# Editing an antibody Fv against shrimp fibrinogen-related protein 1

The target is fibrinogen-related protein 1 isoform 4 from *Penaeus vannamei*, possibly a single domain of it.

Target sequence: MRPRRRVSARRTSGSGSGGWTTFLKRQQQSVQEDFARQWEEYRDGFGDVNSEHWLGLENLHKMTAAEPMVLRLEVKAFDGASRWAEWGTFSVADSETQYKLTVGDYSANSTLGDPLTFSRNISGMAFSTLDRDNDKLSLDCVEYYSSGGGWWYASCSDIKPTAPLTSSGRLNTLMTMWWTTSYPQWTSLKEVKFMFRPKERSEFCML

Starting Fv, with heavy (H:) and light (L:) chains each numbered sequentially: VH: QVQLQQSGPELVRPGVSVKISCKGSGYTFSDHAMHWVKQSHAESLEWIGVIIIIFDEINYNQKFKDKATMTVDISSSTAYLELARLTSEDSAIYYCARAYNKKLFAAYWGQGTLVTVSS VL: DIVMTQTPKFLLVSAGDKVTITCKASQSVSSLITWYQQKPGQSPKLLIYYAQYRATGVPDRFTGSGYGTDFTFTISTVQAEDLAVYFCQQSRNYPYTFGGGTKVEIK

Co-folded model of the target and the binder:
Amino acid sequence: MRPRRRVSARRTSGSGSGGWTTFLKRQQQSVQEDFARQWEEYRDGFGDVNSEHWLGLENLHKMTAAEPMVLRLEVKAFDGASRWAEWGTFSVADSETQYKLTVGDYSANSTLGDPLTFSRNISGMAFSTLDRDNDKLSLDCVEYYSSGGGWWYASCSDIKPTAPLTSSGRLNTLMTMWWTTSYPQWTSLKEVKFMFRPKERSEFCML
Amino acid sequence: QVQLQQSGPELVRPGVSVKISCKGSGYTFSDHAMHWVKQSHAESLEWIGVIIIIFDEINYNQKFKDKATMTVDISSSTAYLELARLTSEDSAIYYCARAYNKKLFAAYWGQGTLVTVSS
Amino acid sequence: DIVMTQTPKFLLVSAGDKVTITCKASQSVSSLITWYQQKPGQSPKLLIYYAQYRATGVPDRFTGSGYGTDFTFTISTVQAEDLAVYFCQQSRNYPYTFGGGTKVEIK
């Protein structure tokens, strides 16, 4: 029986880290969550909010449509190094667009290079799963590149955060999670977390 | 309309090599992965490997790494399987199989090439 | 290597019977399972992909289900022309291993 996924109304992961809602979490655990899911599961969400999980495209859409959101990516490498990136624009459109991603306004303060929009730009892409190919490559990015993990692939992407997670940072295949903008090509990451929160209004910020 | 035409049967002595061809027609050859599969008997299919032609990427079943060599000639729309240092255990039907659309799993199969290694 | 254990190895049935074939993977393959039919003297033919989707032109009597390690292929009302060997194959991890096959014969 698949565990029920809880939609969190809280903006934190319970750590008091500033109101963030996590939509994708990858970590080392005894039984890894299987991210080679089909469209309905990616739409509705899967996994356990206290471990590896996917929030759900419909939940992402509803929350990012309700108010402007910012995006944060946190990663941890096997050597213990931690890096992060932020984008000032993040939204996911409705099911009629196949949950089209909008992401932009990469923050220059980030310690991680922009893996979403700089080189292989995935902003504007519809979501792809095993059973729904919306990418721009002549081969299916989800099957070929991600080993079944869903994502907003173009041709394909600089990252594959839903690909199988390895137990070490050394790679010899394209079937594992890796990073091209801030790490040597073929680098697997130990932990990955994508989160979002409402964009703060500043009464002192004059446009 | 997808057609895969394989070369004819081979009867060979142990120790020689054989090269099987698979000509694809009715589609753009380089847009689809090509698999090779060995069938030793009616209930035994073994995956030899796949070539992802647009990336020139080849993935072998390690069991066949020292036995089989897969190549392609895009200009003639032909895939090749070379089997080295044949023994009686290599006697089988060998299939080429093209992937389904943009996917990686095999969908369109050639007619098979019988290889018989006789003492 | 992922071992695909396919059962039963042999079925003798009458026309109109329901046929059920199972494949069990030694580790999760998610839904990355295909089912093939090989009639006597013919090449394999794709029937089912991603565990549940019928390939173009495949009759409705052929269905598949399952996720993870346990997969089921069903012929709801078997016909004389369904005499064949049926194979599952996983495409989650290299090498893309096959099940041992199920020979279906019609009385």

All structures and binding effects described here are computed predictions, not measurements.

## Round 1: L:Ser31 to Phe

Checked in silico, L:Ser31 to Phe looks like a large downgrade. In the starting design, this CDR-L1 serine hydrogen bonds to the target's Gln38. Phenylalanine has no hydroxyl to offer, and the variant cannot be placed reliably on the target. The lost bond, the added bulk or both may be responsible, and serine stays.

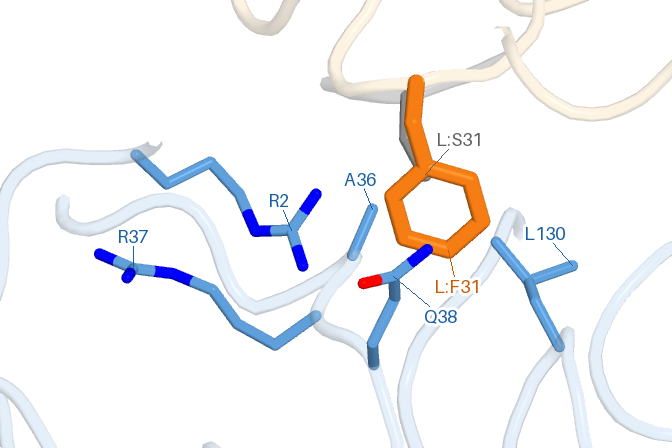
L:Ser31 to Phe near target Ala36, Arg37 and Gln38, with the old side chain in gray, the new one in orange and target residues in blue. Here and below, any dashes link polar atoms that lie close in one sampled model; a bond that most other predictions lack is treated as absent in the text.

## Round 2: L:Tyr53 to Asn

Predicted binding under L:Tyr53 to Asn is impaired. The CDR-L2 tyrosine both lies against the target's Asp131 and hydrogen bonds to it, whereas the asparagine variant has no dependable binding geometry. Asparagine can form hydrogen bonds too, but it probably lacks the ring's reach and broad surface. The starting design remains the current lead.

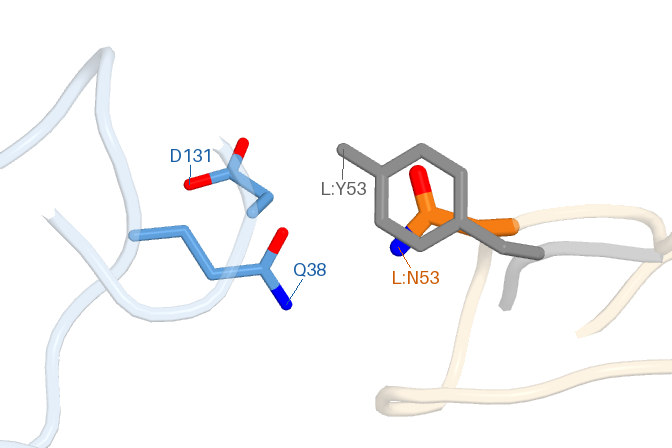
L:Tyr53 to Asn, with target Gln38 and Asp131.

## Round 3: L:Leu32 to Ile

L:Leu32 to Ile, in CDR-L1, is predicted to favor binding. Both side chains rest against the target's Leu130, a natural hydrophobic pairing, while elsewhere H:Ile54 loses its packing with target Leu139. These contacts do not explain the gain, though moving the branch closer to the backbone may improve the local fit. The variant becomes the current lead.

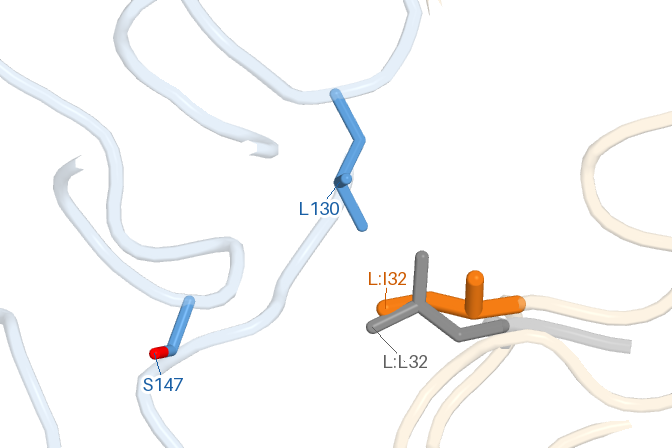
L:Leu32 to Ile, with target Leu130 and Ser147.

## Round 4: L:Ser30 to Phe

When L:Ser30 to Phe is modeled, the complex is strongly destabilized. This CDR-L1 serine hydrogen bonds to the target's Asp34, and with phenylalanine the model settles on no clear arrangement. A carboxylate is well served by a small hydroxyl donor, so a large nonpolar ring is probably a poor neighbor. The edit is dropped.

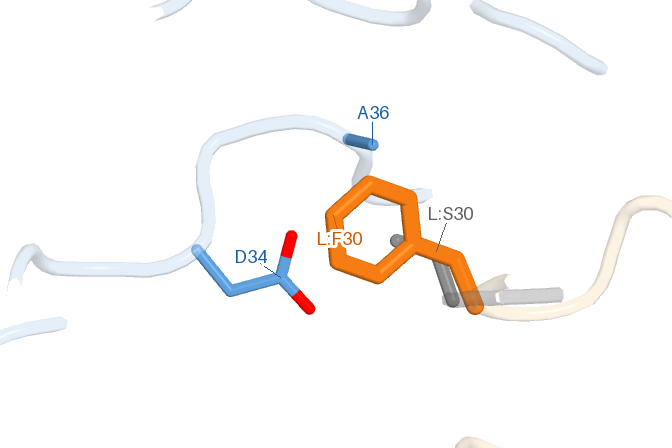
L:Ser30 to Phe, with target Asp34 and Ala36.

## Round 5: L:Tyr50 to Trp

Swap L:Tyr50 to Trp and the Fv ends up a much weaker predicted binder. In the current lead, this CDR-L2 tyrosine nestles against target Leu130 and Asp131, hydrogen bonds to Glu143, and bonds to Gln38 through its own backbone. The tryptophan variant gives no trustworthy complex. With so many neighbors, the site may lack room for a double ring, and tyrosine is retained.

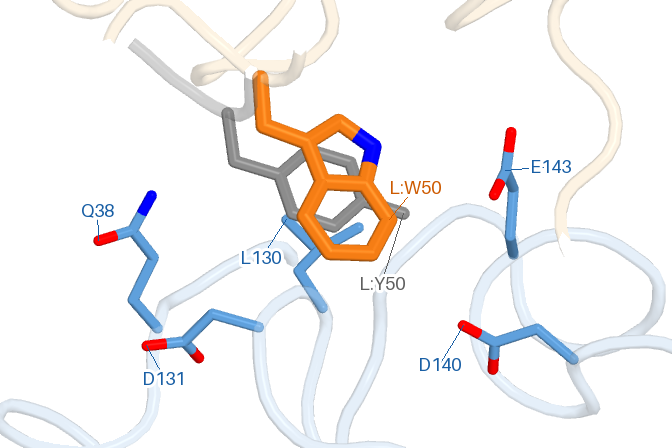
L:Tyr50 to Trp among target Gln38, Leu130, Asp131, Asp140 and Glu143.

## Round 6: H:Asp31 to Thr and L:Tyr53 to Trp

The predicted effect of H:Asp31 to Thr with L:Tyr53 to Trp is positive. In CDR-H1, threonine only grazes the target's Ser138, as aspartate did, but it removes a negative charge near an acidic loop. In CDR-L2, tryptophan keeps the packing against target Asp131 and trades the hydrogen bond with that residue for one with Gln38.

Less charge repulsion and a broader ring are both plausible benefits, and this round cannot separate them. Both edits enter the current lead.

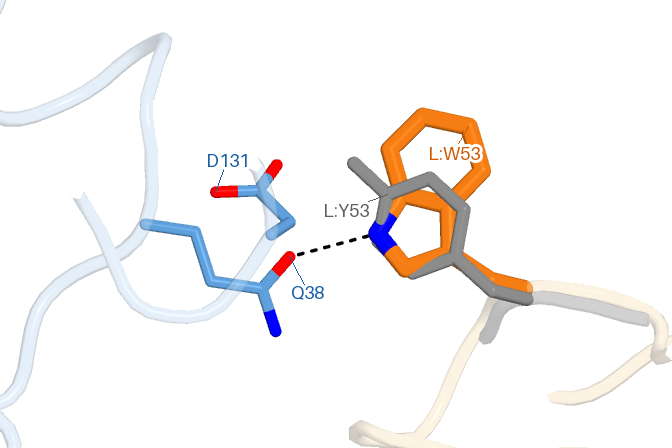
L:Tyr53 to Trp, with target Gln38 and Asp131.

## Round 7: H:Lys103 to Leu and L:Tyr50 to Asn

Tested computationally, H:Lys103 to Leu with L:Tyr50 to Asn looks like a severe downgrade. The CDR-H3 lysine lies along the target's Asp140, forms a salt bridge with it and hydrogen bonds to the backbone of Leu130. Leucine's side chain can make neither polar interaction, and asparagine offers little of the nonpolar surface that L:Tyr50 presents to Leu130. The variant's position on the target is uncertain, either edit could be the cause, and neither is kept.

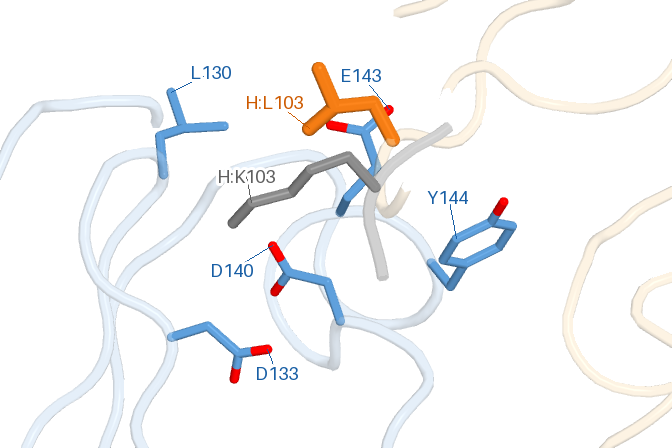
H:Lys103 to Leu, with target Leu130, Asp133, Asp140 and Glu143.

## Round 8: L:Trp53 to Ala

Modeled binding under L:Trp53 to Ala is weakened. Tryptophan covers the target's Asp131 and hydrogen bonds to Gln38, while alanine makes no lasting contact with the target. Together with the asparagine result, this suggests that the position needs a large side chain to span the gap. Tryptophan stays, although beating alanine does not show that it beats tyrosine.

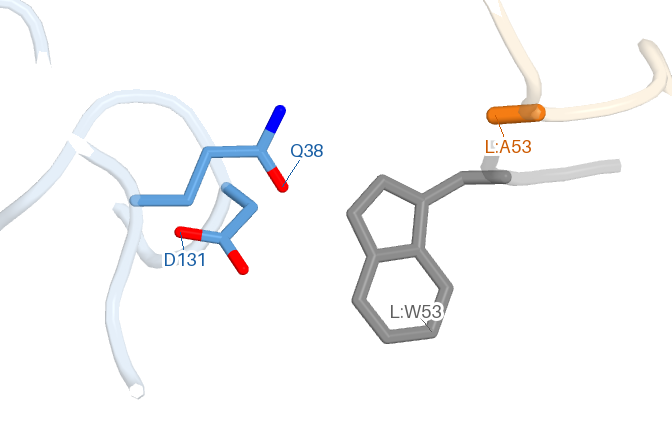
L:Trp53 to Ala, with target Gln38 and Asp131.

## Round 9: L:Ile32 to Tyr

L:Ile32 to Tyr disfavors binding in the prediction. Tyrosine still meets the target's Leu130, but contacts shift on the heavy chain. H:Ile54 regains target Leu139 and the backbone of H:Lys103 bonds to target Tyr144, while H:Glu57 loses its hydrogen bond to that same residue. The larger ring may nudge the whole Fv into a less favorable position. The current lead keeps isoleucine.

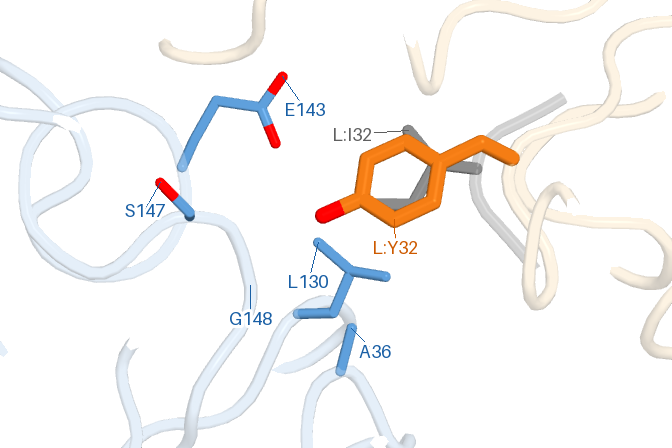
L:Ile32 to Tyr, with target Ala36, Leu130, Glu143 and Ser147.

## Round 10: H:Ile52 to Val and H:Phe105 to Asn

When H:Ile52 to Val and H:Phe105 to Asn are modeled together, the complex is greatly destabilized. H:Ile52, in CDR-H2, presses against Tyr144 on a target helix, while H:Phe105, in CDR-H3, just brushes Glu143. No convincing bound arrangement emerges for the variant. Valine may fall short of the tyrosine ring, or the phenylalanine may be needed to support its own loop. Both edits are discarded.

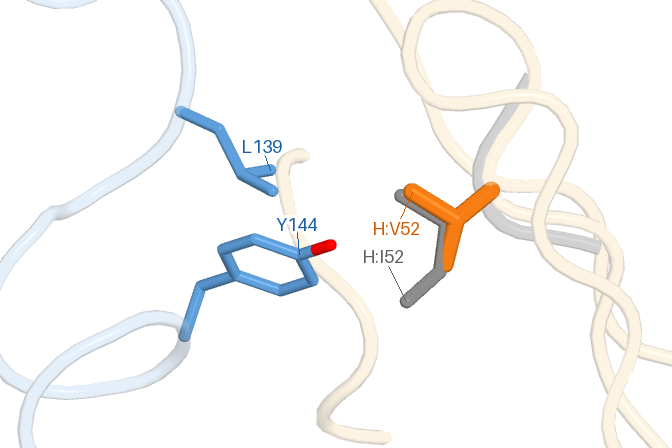
H:Ile52 to Val, overlaid on the earlier design's pose, with target Leu139 and Tyr144.

## Round 11: H:Lys102 to Ile and L:Trp53 to His

Bring in H:Lys102 to Ile and L:Trp53 to His, and the Fv is expected to bind far more weakly. This CDR-H3 lysine lies along target Asp133, Ser138, Leu139 and Asp140. It forms salt bridges with Asp133 and Asp135, hydrogen bonds to the backbone of Leu137, and pairs backbone to backbone with Asp140.

Isoleucine brings no positive charge to this acidic loop, and histidine shrinks the ring facing target Gln38 and Asp131. The model cannot place the variant with confidence. Both edits may contribute, and the current lead stands.

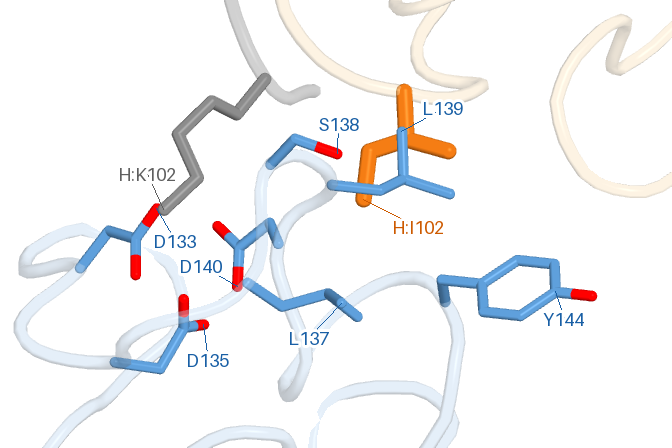
H:Lys102 to Ile, overlaid on the earlier design's pose, with target Asp133, Asp135 and Leu137 through Asp140.

## Round 12: H:Lys102 to Leu and H:Phe105 to Tyr

The computed effect of H:Lys102 to Leu with H:Phe105 to Tyr is strongly negative. Leucine can mimic part of lysine's hydrocarbon stem, but not its salt bridges to target Asp133 and Asp135. Tyrosine adds just a hydroxyl to a ring at the fringe of target Glu143. With no reliable complex to inspect, the lost charge is the likelier explanation, though it is not isolated. Neither edit carries forward.

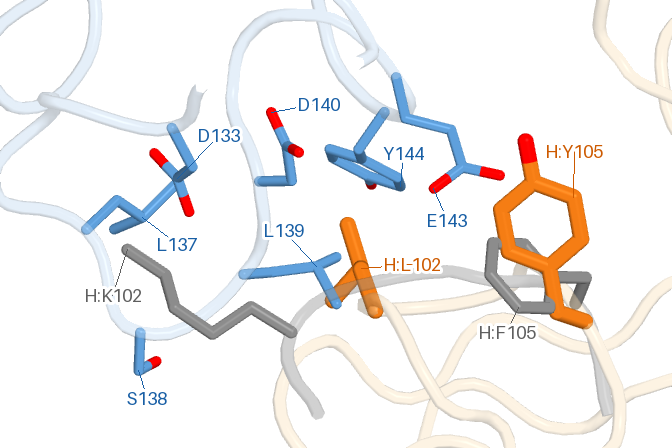
H:Lys102 to Leu and H:Phe105 to Tyr, overlaid on the earlier design's pose, with target Asp133, Leu139, Asp140 and Glu143.

## Round 13: L:Tyr50 to Phe

Checked by computation, L:Tyr50 to Phe looks like a downgrade. Phenylalanine keeps the backbone bond to target Gln38 and the packing with Leu130, but loses the hydrogen bond to Glu143 and the contact with Asp131. The heavy-chain shifts of round 9 also recur, including the loss of H:Glu57's bond to target Tyr144. The ring seems to fit this site less well without its hydroxyl, so the edit is set aside.

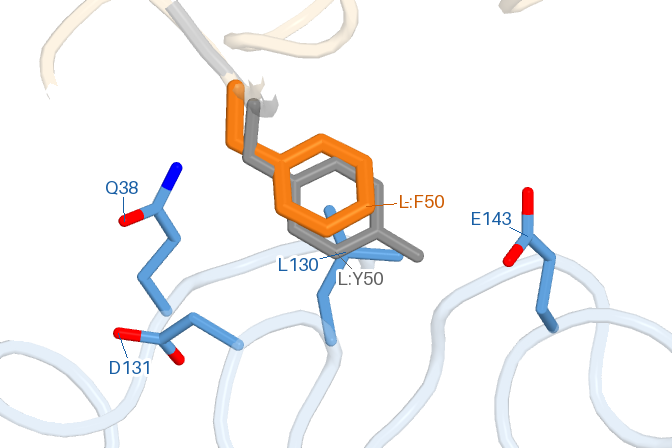
L:Tyr50 to Phe, with target Gln38, Leu130, Asp131 and Glu143.

## Round 14: H:Phe55 to Asp

Predicted binding under H:Phe55 to Asp is severely impaired. The CDR-H2 phenylalanine sits against target Leu139 and Tyr144, and the aspartate variant finds no well-defined position. The edit probably costs twice, removing a hydrophobic ring from a matching patch and bringing negative charge toward an acidic surface. Phenylalanine remains.

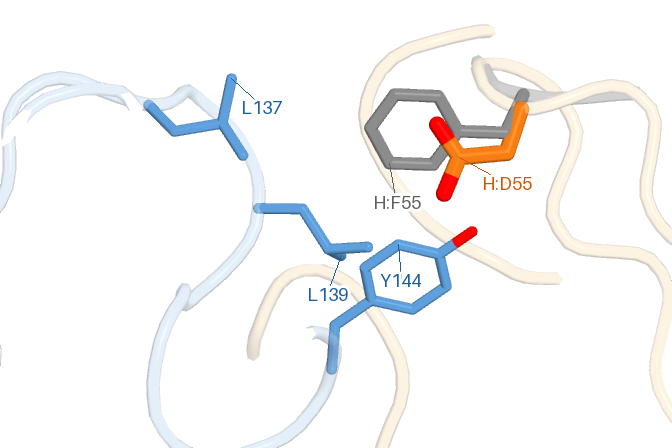
H:Phe55 to Asp, overlaid on the earlier design's pose, with target Leu137, Leu139 and Tyr144.

## Round 15: H:Lys102 to Tyr and L:Gln52 to His

H:Lys102 to Tyr together with L:Gln52 to His is predicted to strongly disfavor binding. Tyrosine can donate a hydrogen bond, but cannot replace lysine's charge at target Asp133 and Asp135. In CDR-L2, the more rigid histidine may miss the hydrogen bond that glutamine makes to target Gln38. The bound geometry is again unresolved, and both edits are dropped. Three pairs lacking H:Lys102 have now fared very poorly, which points toward the lysine without testing it alone.

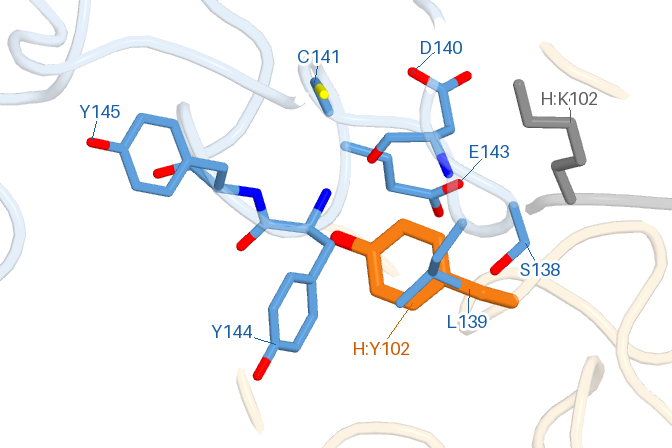
H:Lys102 to Tyr, overlaid on the earlier design's pose, with target Ser138, Leu139, Asp140 and Tyr144.

## Round 16: H:Ile54 to Leu and L:Tyr50 to Leu

When H:Ile54 to Leu and L:Tyr50 to Leu are modeled, the complex is stabilized. In CDR-H2, isoleucine only skims target Ser138, whereas leucine settles against Leu139. L:Leu50 keeps the backbone bond to target Gln38 and, unlike phenylalanine, stays against both Leu130 and Asp131. It gives up the hydrogen bond to Glu143, which now forms a salt bridge with H:Lys103.

The tyrosine hydroxyl is therefore dispensable in this setting, perhaps because the smaller leucine lets the lysine reach Glu143. Neither edit can take sole credit, and both join the current lead.

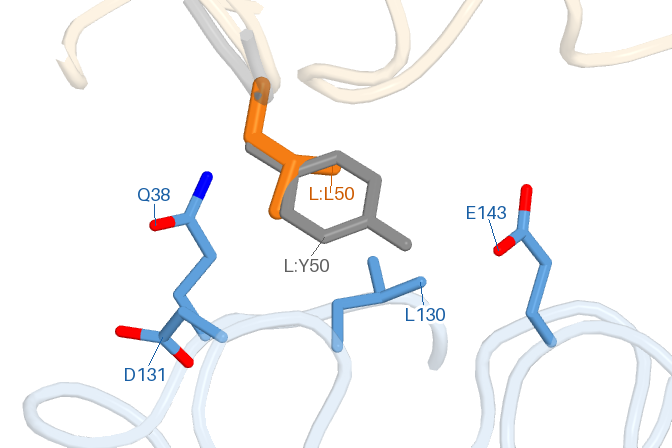
L:Tyr50 to Leu, with target Gln38, Leu130, Asp131 and Glu143.

## Round 17: H:Ala33 to Val

Swap H:Ala33 to Val and the Fv ends up a stronger predicted binder. The CDR-H1 alanine has no persistent target contact, and valine just reaches the target's Leu139. Meanwhile H:Leu104 loses its packing with target Tyr144. Valine may fill a little space at the edge of the hydrophobic patch, but the contacts alone do not account for the gain. The edit is kept.

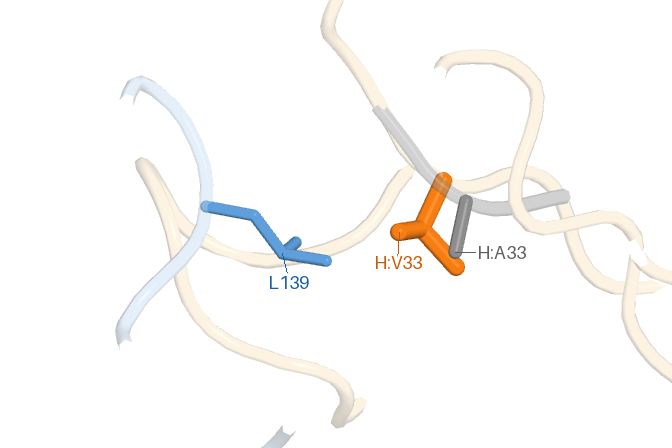
H:Ala33 to Val, with target Leu139.

## The final design

The best design overall carries H:Asp31 to Thr, H:Ala33 to Val, H:Ile54 to Leu, L:Leu32 to Ile, L:Tyr50 to Leu and L:Tyr53 to Trp. It is predicted to bind far better than the start, with a confidently modeled interface.

Final sequence: VH: QVQLQQSGPELVRPGVSVKISCKGSGYTFSTHVMHWVKQSHAESLEWIGVIIILFDEINYNQKFKDKATMTVDISSSTAYLELARLTSEDSAIYYCARAYNKKLFAAYWGQGTLVTVSS VL: DIVMTQTPKFLLVSAGDKVTITCKASQSVSSIITWYQQKPGQSPKLLIYLAQWRATGVPDRFTGSGYGTDFTFTISTVQAEDLAVYFCQQSRNYPYTFGGGTKVEIK

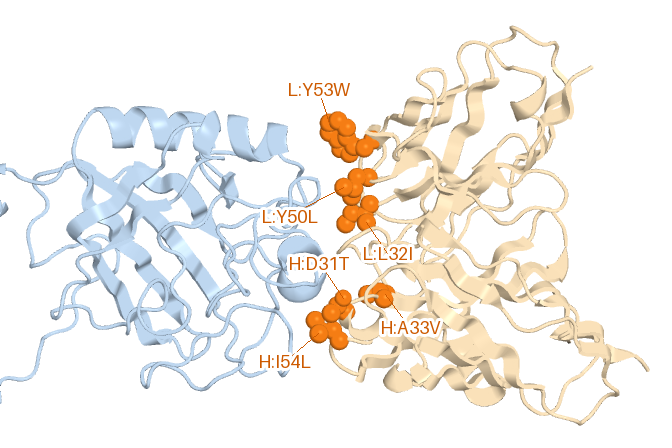
The whole final complex, with the target in pale blue, the binder in pale orange and side chains that differ from the start as orange spheres.

## What this target wants from a binder

The predictions favor positive charge in CDR-H3. H:Lys102 pairs with target Asp133 and Asp135, and H:Lys103 with Asp140 and Glu143, although neither lysine is ever replaced alone.

They also favor nonpolar side chains over the hydrophobic patches. H:Phe55 covers target Leu139 and Tyr144, with H:Ile52 and a hydrogen bond from H:Glu57 also engaging Tyr144. Valine is preferred to alanine nearby at H:33. Against target Leu130, the best design uses medium-sized aliphatic residues, L:Ile32 and L:Leu50.

Around target Asp34, Arg37 and Gln38, the models favor hydrogen-bonding groups, supplied by L:Ser30, L:Ser31, L:Gln52 and the framework residue L:Tyr67. At L:53, a large aromatic that can hydrogen bond suits the surface formed by target Gln38 and Asp131.

The predictions argue against phenylalanine in place of either serine, tyrosine at L:32, tryptophan or phenylalanine at L:50, small residues at L:53, aspartate at H:55, and uncharged replacements for the CDR-H3 lysines.